Target, a TetR-like C-terminal domain-containing protein from Lacrimispora celerecrescens: MNRIGNSFKPLNVSIFPNSKLGVCKPAGPFNAGTFLNNKACSAQLSNLSDFLETDKGRVITELIAQGQFDQDVANAYRTRYFAPRRLAAREILQRGLDRGELKKEMDIELSIDFIFTPLFYRMLVTGDEIDSDFIKNVVVCILEGIKV

Starting minibinder, 74 residues: MSDSKEIAKKILKLLKEADETGDEEEKEKLYEKIHDIVDSASSDGLLDIAKIFLKAPDLSDESFEDFFDEFFPF

Modelled complex:
Amino acid sequence: MNRIGNSFKPLNVSIFPNSKLGVCKPAGPFNAGTFLNNKACSAQLSNLSDFLETDKGRVITELIAQGQFDQDVANAYRTRYFAPRRLAAREILQRGLDRGELKKEMDIELSIDFIFTPLFYRMLVTGDEIDSDFIKNVVVCILEGIKV
Amino acid sequence: MSDSKEIAKKILKLLKEADETGDEEEKEKLYEKIHDIVDSASSDGLLDIAKIFLKAPDLSDESFEDFFDEFFPF
């Protein structure tokens, strides 16, 4: 264990308050900007995929696995971890609806499910590779379904 | 297991102190200590700590969200 020997909190986290909250903010798959850009959506899902491959990301997937036989764990991560992240995605989609960029009849909760499900299905169930082409295709499918 | 419980208690104490302080410099120092603990933990240890926090009855929603937003941003 030599993180201390590497001395190295990321400069963004330790020294610049904006690094915890600002430019490098990783709060969900979408930033505060517009949802309409396929390249931006692909970048956000790629960031999620990269995070899920880290040790911390693996903790999240292990919690999901344990939630299959421990209902208290499942209830806890649903309400305390995933619900706040869904709120962030919901707010971005709601702004797209308010601006007239998304179909008025769109099911917002189902759309959030579609954004995340293909990544988690491959990661948790099939083991199939999540590469850039897959993520781009997922984004195209979702945006074609909900954009005006 | 028992080590994970003591580590979780230490992190919880630091989170409560960070939540209670109005001094941003002190808050950053407290989060630096939490980062050191988290970065030192094995994957199994971190899983145990996360399970303890998910079920903790005394942890405020703000302290929980601050911890998970910092270390589990997605």

The site was largely helical, with hydrophobic target residues F51, V59, I60, L63 and Y81 lying among the charged K56, R80 and R85. The binder approached it mainly through helices 3 and 4 and its C-terminal tail. All structures, and all gains, losses and neutral effects reported here, were computational estimates rather than measurements.

## Step 1

S43->A and F74->V were applied to the starting binder, the first baseline. S43 had grazed target D55 and V59, while the terminal F74 packed against target G28, N47, L48 and F51. Predicted binding moved sharply downward. The variant could not be placed reliably, possibly because valine could not fill the ring's space.

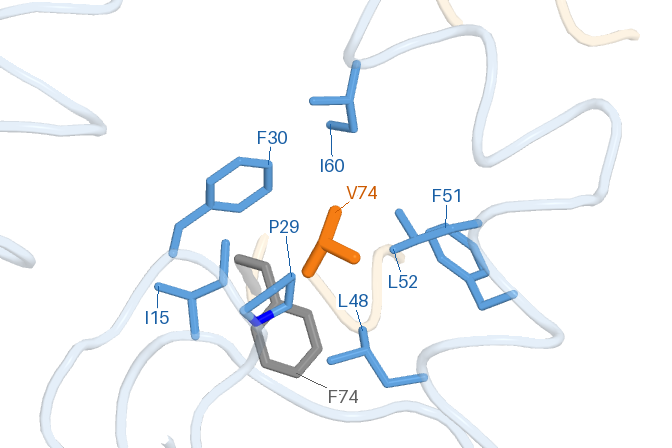
F74->V near target L48 and F51, with the old side chain gray, the new one orange and target residues blue. Throughout, dashed lines are the polar contacts of just the one model drawn; the text counts only contacts that most of the models share.

## Step 2

F53->W was paired with F71->E. The F53 backbone had hydrogen-bonded to target R80, and F71 lightly contacted target F51 and K56. The computed verdict was a loss. No dependable complex emerged, leaving unresolved whether added bulk or added charge was responsible.

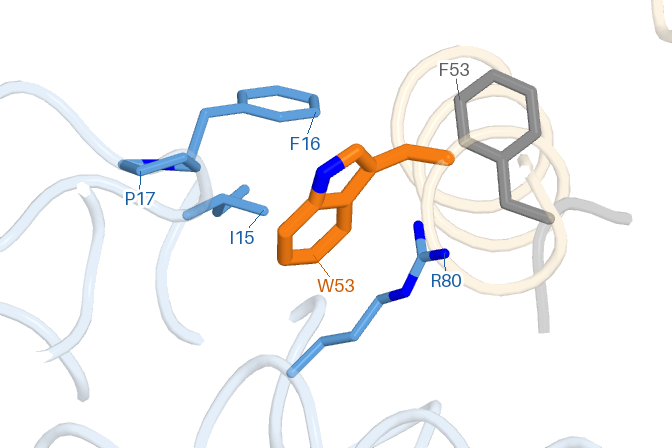
F53->W with target F16 and R80.

## Step 3

D39->I and F64->M replaced a salt bridge partner of target K56 and a ring lying against target R80. In the model, the pair appeared to compromise binding severely. The binder's position became uncertain; losing the charge pair may have contributed.

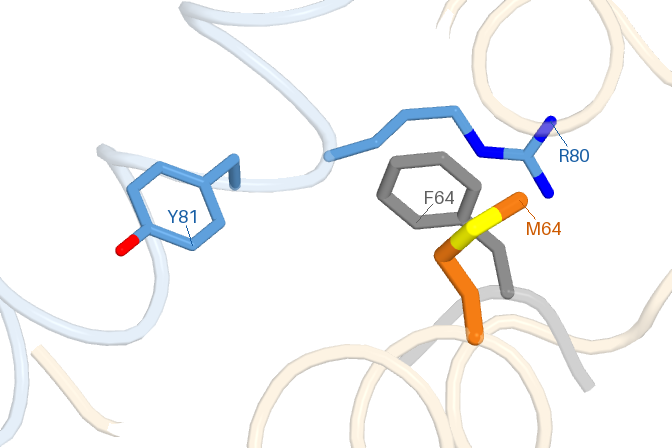
F64->M with target R80 and Y81.

## Step 4

L54->Y accompanied F64->D. L54 had nestled against target L63, A76 and Y77, and F64 against target R80. The predicted outcome was a large loss, with no credible binding geometry. Tyrosine may have crowded the leucine's niche, while aspartate removed nonpolar surface.

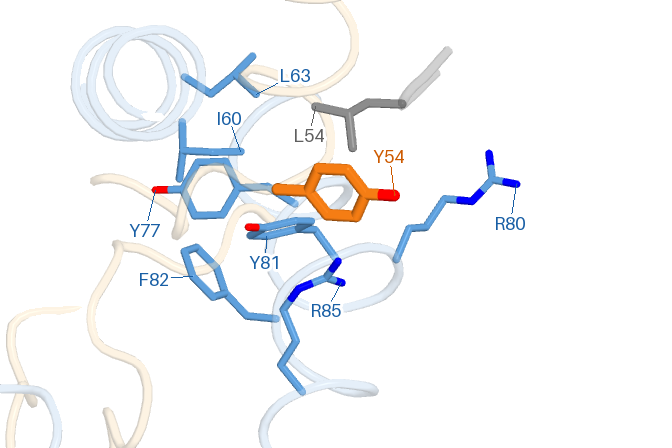
L54->Y laid onto the earlier design's pose, with target L63, Y77 and R80.

## Step 5

D39->M and K55->R altered two salt-bridging residues, paired respectively with target K56 and D70; K55 also touched target D72 and V73. Together they impaired modelled binding. No reliable structure was obtained, though the missing D39 charge was again a possible cause.

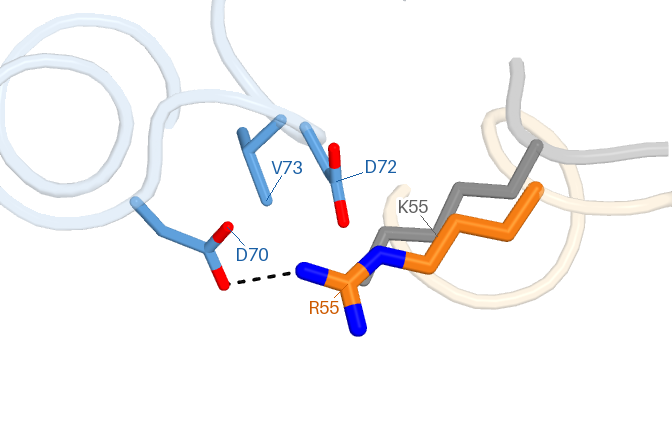
K55->R with target D70, D72 and V73.

## Step 6

E65->Q neutralized a helix 4 residue that just reached target P84. Predicted binding moved in neither direction, and the baseline was kept. The binder shifted, and Q65 contacted target P84 and hydrogen-bonded to the target R80 backbone, suggesting that the charge was dispensable.

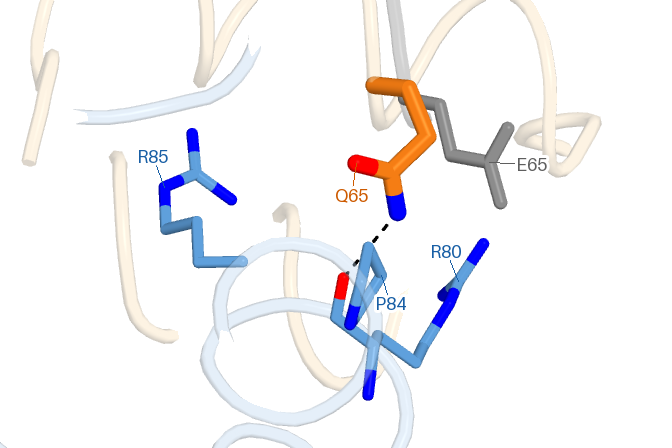
E65->Q with target R80, P84 and R85.

## Step 7

L47->Y was combined with F64->V. L47 had rested on target V59, E62 and L63, and F64 on target R80. The computed verdict was a gain, and this variant became the baseline. Both positions kept their partners. Binder L46 and E65 gained packing on target K56 and P84, although binder K51 lost its hydrogen bond to target Q66. Tyrosine may have covered the helical surface more fully, but neither substitution was tested alone.

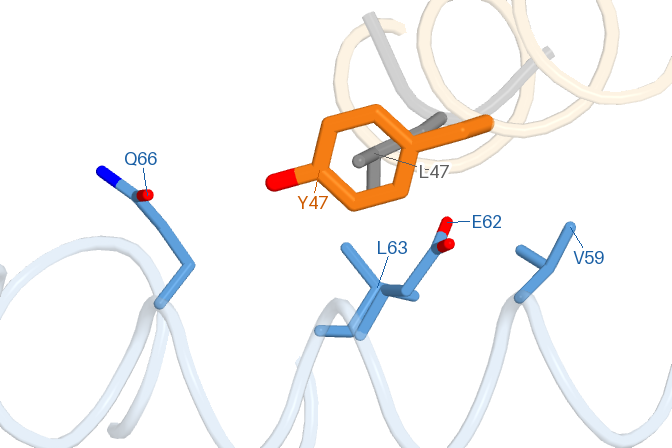
L47->Y with target V59, E62 and L63.

## Step 8

E24->R and S43->Y came next. E24 had no persistent partner, whereas S43 now touched target D55 and hydrogen-bonded to target R58. The pair appeared to boost predicted binding and was carried forward. In a shifted pose, R24 hydrogen-bonded to the target L21 backbone. Y43 lay across target D55, R58 and V59, hydrogen-bonding to target E62 and the R58 backbone. A ring bearing a hydroxyl plausibly suited this partly charged surface, though R24 may have shared the credit.

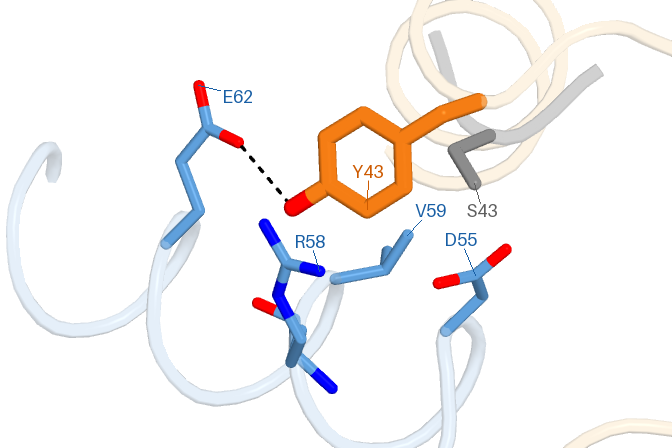
S43->Y with target D55, R58, V59 and E62.

## Step 9

K55->L and D69->N each removed a charge. K55 had by now only packed on target V73, while D69 formed a salt bridge with target R85. The modelled outcome was an improvement, and both entered the baseline. As the binder repositioned, L55 contacted target D72 and V73, and N69 hydrogen-bonded to target R85 and touched target A27. Leucine probably suited a position engaged in packing, while the amide preserved a polar link.

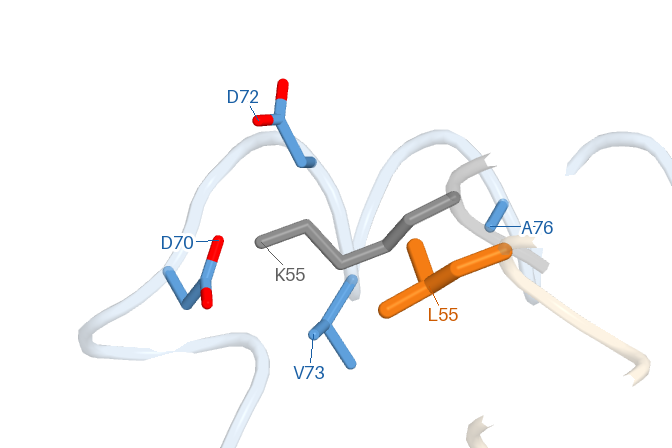
K55->L with target D72, V73 and A76.

## Step 10

H35->F and E62->F altered binder residues that skimmed target F16 and target N6 and K9, respectively. They impaired predicted binding. Neither ring found a lasting partner, and binder F71 lost target F16 while the tail's contacts rearranged. The added hydrophobic surface apparently went unused.

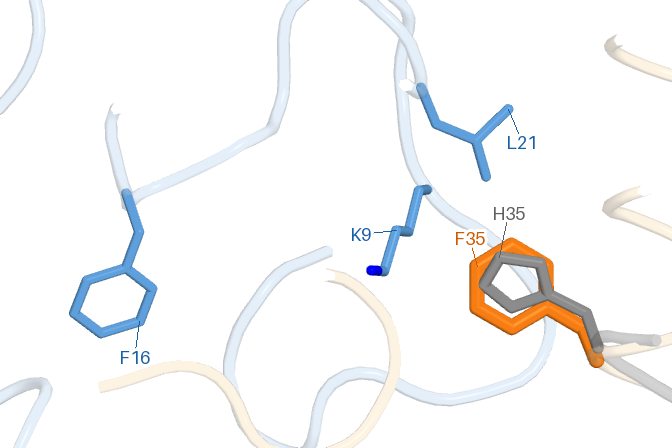
H35->F with target K9, F16 and L21.

## Step 11

Y47->V and L55->A shortened the side chains covering target V59, E62 and L63 and target D72 and V73. Computed binding moved downward. V47 no longer reached target L63, and A55 only brushed target R80. Binder L54 also lost target L63, consistent with helix 3 needing larger side chains to stay seated.

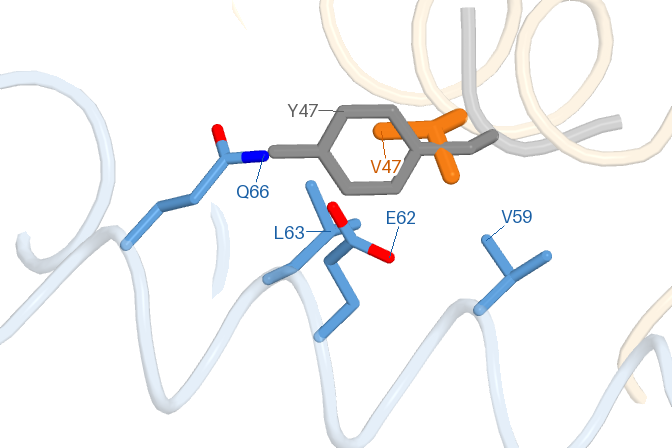
Y47->V with target V59, E62 and L63.

## Step 12

K51->D was paired with F71->Y. K51 had leaned on target L63; F71 contacted target F16 and, through its backbone, hydrogen-bonded to target K56. The predicted verdict was a heavy loss. The binder moved, neither new residue held a contact, and binder P73 and F74 lost target F51 and N47. Aspartate probably lacked lysine's nonpolar reach, although the added hydroxyl could also have interfered.

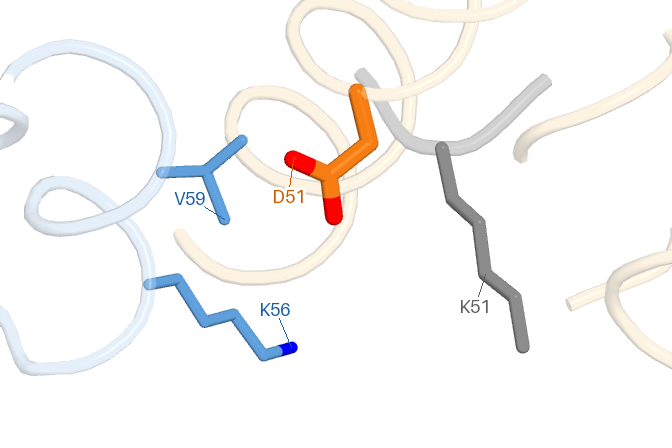
K51->D with target K56 and V59, the old binder laid onto the new pose.

## Step 13

V64->W and F72->L were introduced together. V64 had touched target R80, and F72 sat among target F51, K56, V59 and I60. In the model, binding appeared greatly compromised, and no trustworthy complex was found. Leucine may have underfilled the hydrophobic pocket, or tryptophan crowded target R80.

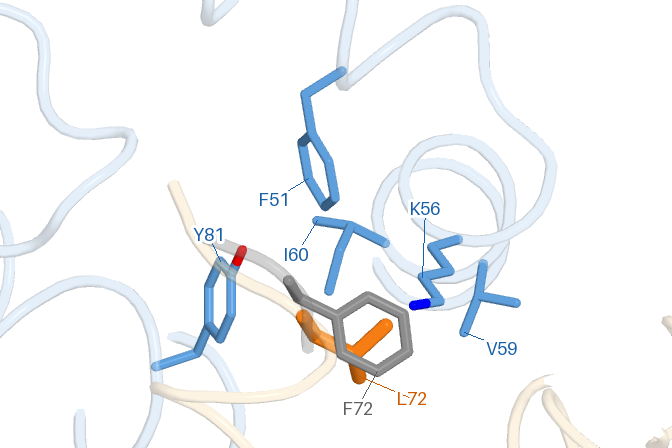
F72->L with target F51, K56, V59, I60 and Y81.

## Step 14

D39->V and E62->Y changed binder residues now only marginally touching target K56 and target N6 and K9. The computed outcome was a loss. V39 had no stable partner, while Y62 packed on target I15 and F16. Binder Y43 and N69 lost hydrogen bonds to target R58 and R85, which may have outweighed the new packing.

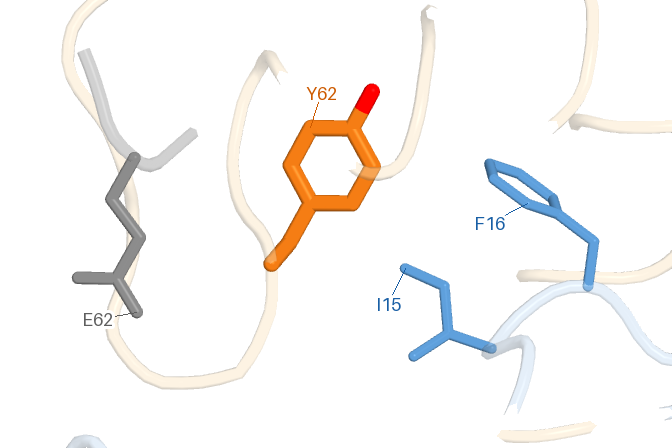
E62->Y with target I15 and F16, the old binder laid onto the new pose.

## Step 15

E62->Q and E65->Q neutralized binder glutamates lying near target N6 and K9 and against target P84. They had essentially no effect on predicted binding and were not retained. The pose shifted, leaving Q62 without steady contacts and Q65 against target R80 and P84. Neither charge seemed essential.

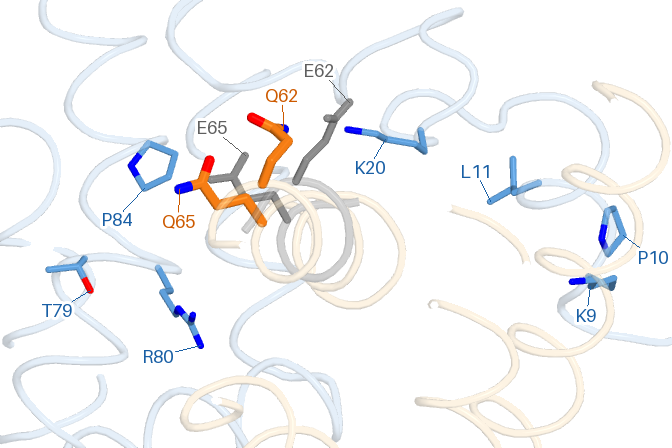
E62->Q and E65->Q with target K9, R80 and P84.

## Step 16

D66->E lengthened a side chain resting on target I15. Modelled binding stayed about level, so the baseline stood. E66 contacted target F16 instead, while binder E70 lost that residue, apparently an even exchange.

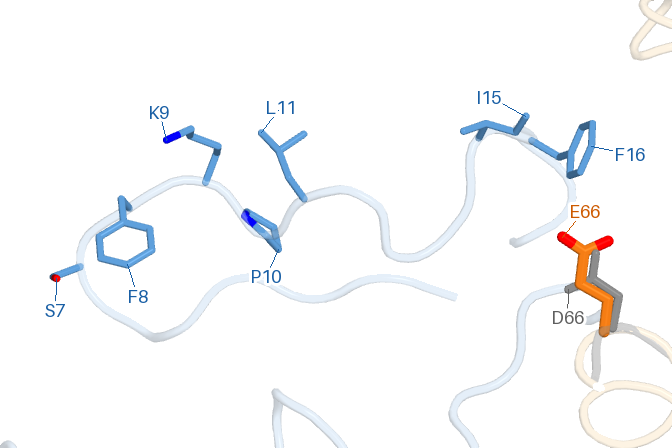
D66->E with target I15 and F16.

## Step 17

F53->I replaced a helix 3 ring that scarcely contacted target R80. The computed verdict was a gain, and the variant became the baseline. I53 remained just as peripheral. Binder E28 gained target F16, but binder E70 and F71 lost it, and binder L54 lost target L63. These contacts did not explain the improvement.

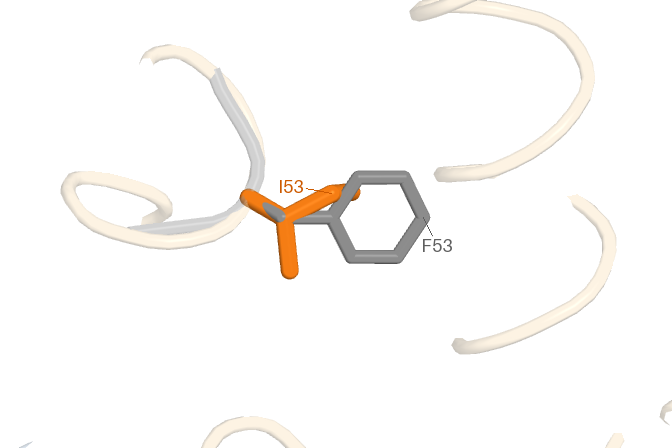
F53->I, with no target residue close enough to be drawn.

## Step 18

L55->Y and N69->Y replaced residues that packed on target D72 and V73 and hydrogen-bonded to target R85, respectively. The pair appeared to compromise predicted binding. Y55 exchanged target V73 for A76. Y69 spread over target P26, P84 and R85, hydrogen-bonding to the P84 backbone instead of R85. The broader contact perhaps failed to compensate for the interactions given up.

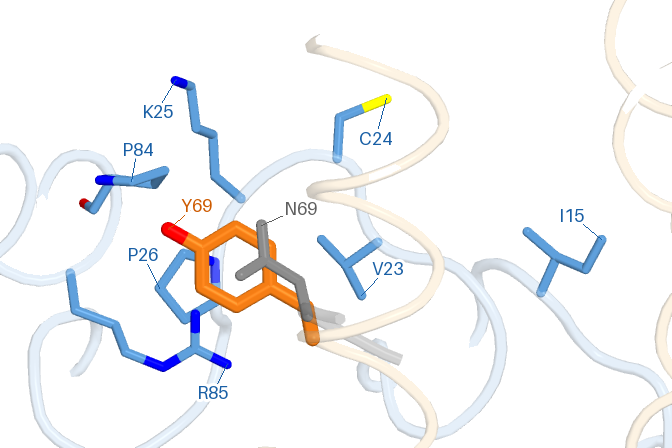
N69->Y with target P26, P84 and R85.

## Step 19

V64->D placed a carboxylate where valine had packed against target R80. The modelled outcome was a loss. D64 formed a salt bridge with target R80, but the binder shifted, D61 lost its own bridge to that arginine, and binder E65 left target P84. The new acid probably competed for an already satisfied charge while sacrificing nonpolar contact.

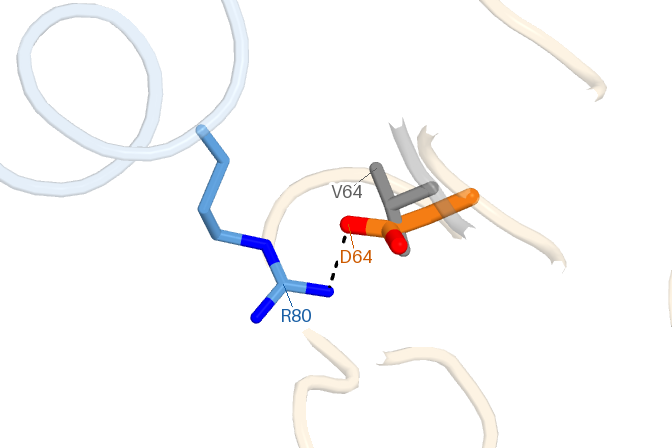
V64->D with target R80.

## Final design and preferences of the site

The best design came from step 17 and carried E24->R, S43->Y, L47->Y, F53->I, K55->L, F64->V and D69->N. It had a confidently modelled interface and was predicted to bind far better than the starting binder.

Final sequence: MSDSKEIAKKILKLLKEADETGDREEKEKLYEKIHDIVDSASYDGLYDIAKIILLAPDLSDESVEDFFNEFFPF

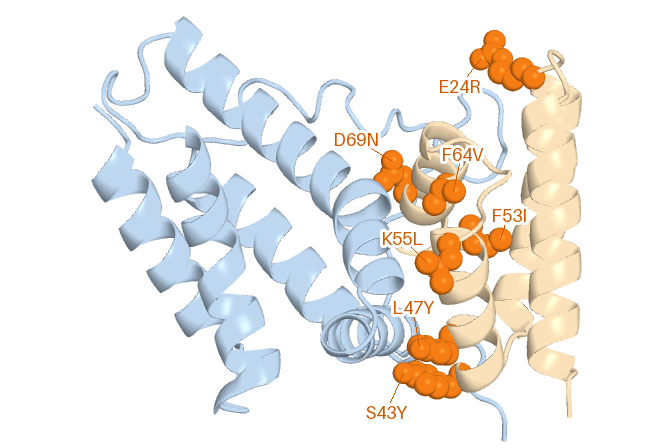
The final complex, with the target pale blue, the binder pale orange and side chains differing from the start as orange spheres.

The predictions favored an aromatic tail, with binder F72 and F74 around target F51 and their backbones hydrogen-bonded to target Y81 and R85. On helix 3, they favored tyrosines at 43 and 47 over target D55 to L63, a long side chain at 51, and leucines at 54 and 55 against target D72 to Y77. Isoleucine was preferred to phenylalanine at 53. Target R80 was best served by binder backbone hydrogen bonds from 54, 56 and 59, a salt bridge from D61 and a compact nonpolar residue at 64. A small polar residue at binder position 69 suited target R85.

The predictions disfavored an acid at binder position 64. Less certainly, because these substitutions came in pairs, they also disfavored smaller residues at 47, 72 or 74, an acid at 51, either alanine or tyrosine at 55, hydrophobic residues at 39 and rings at 62.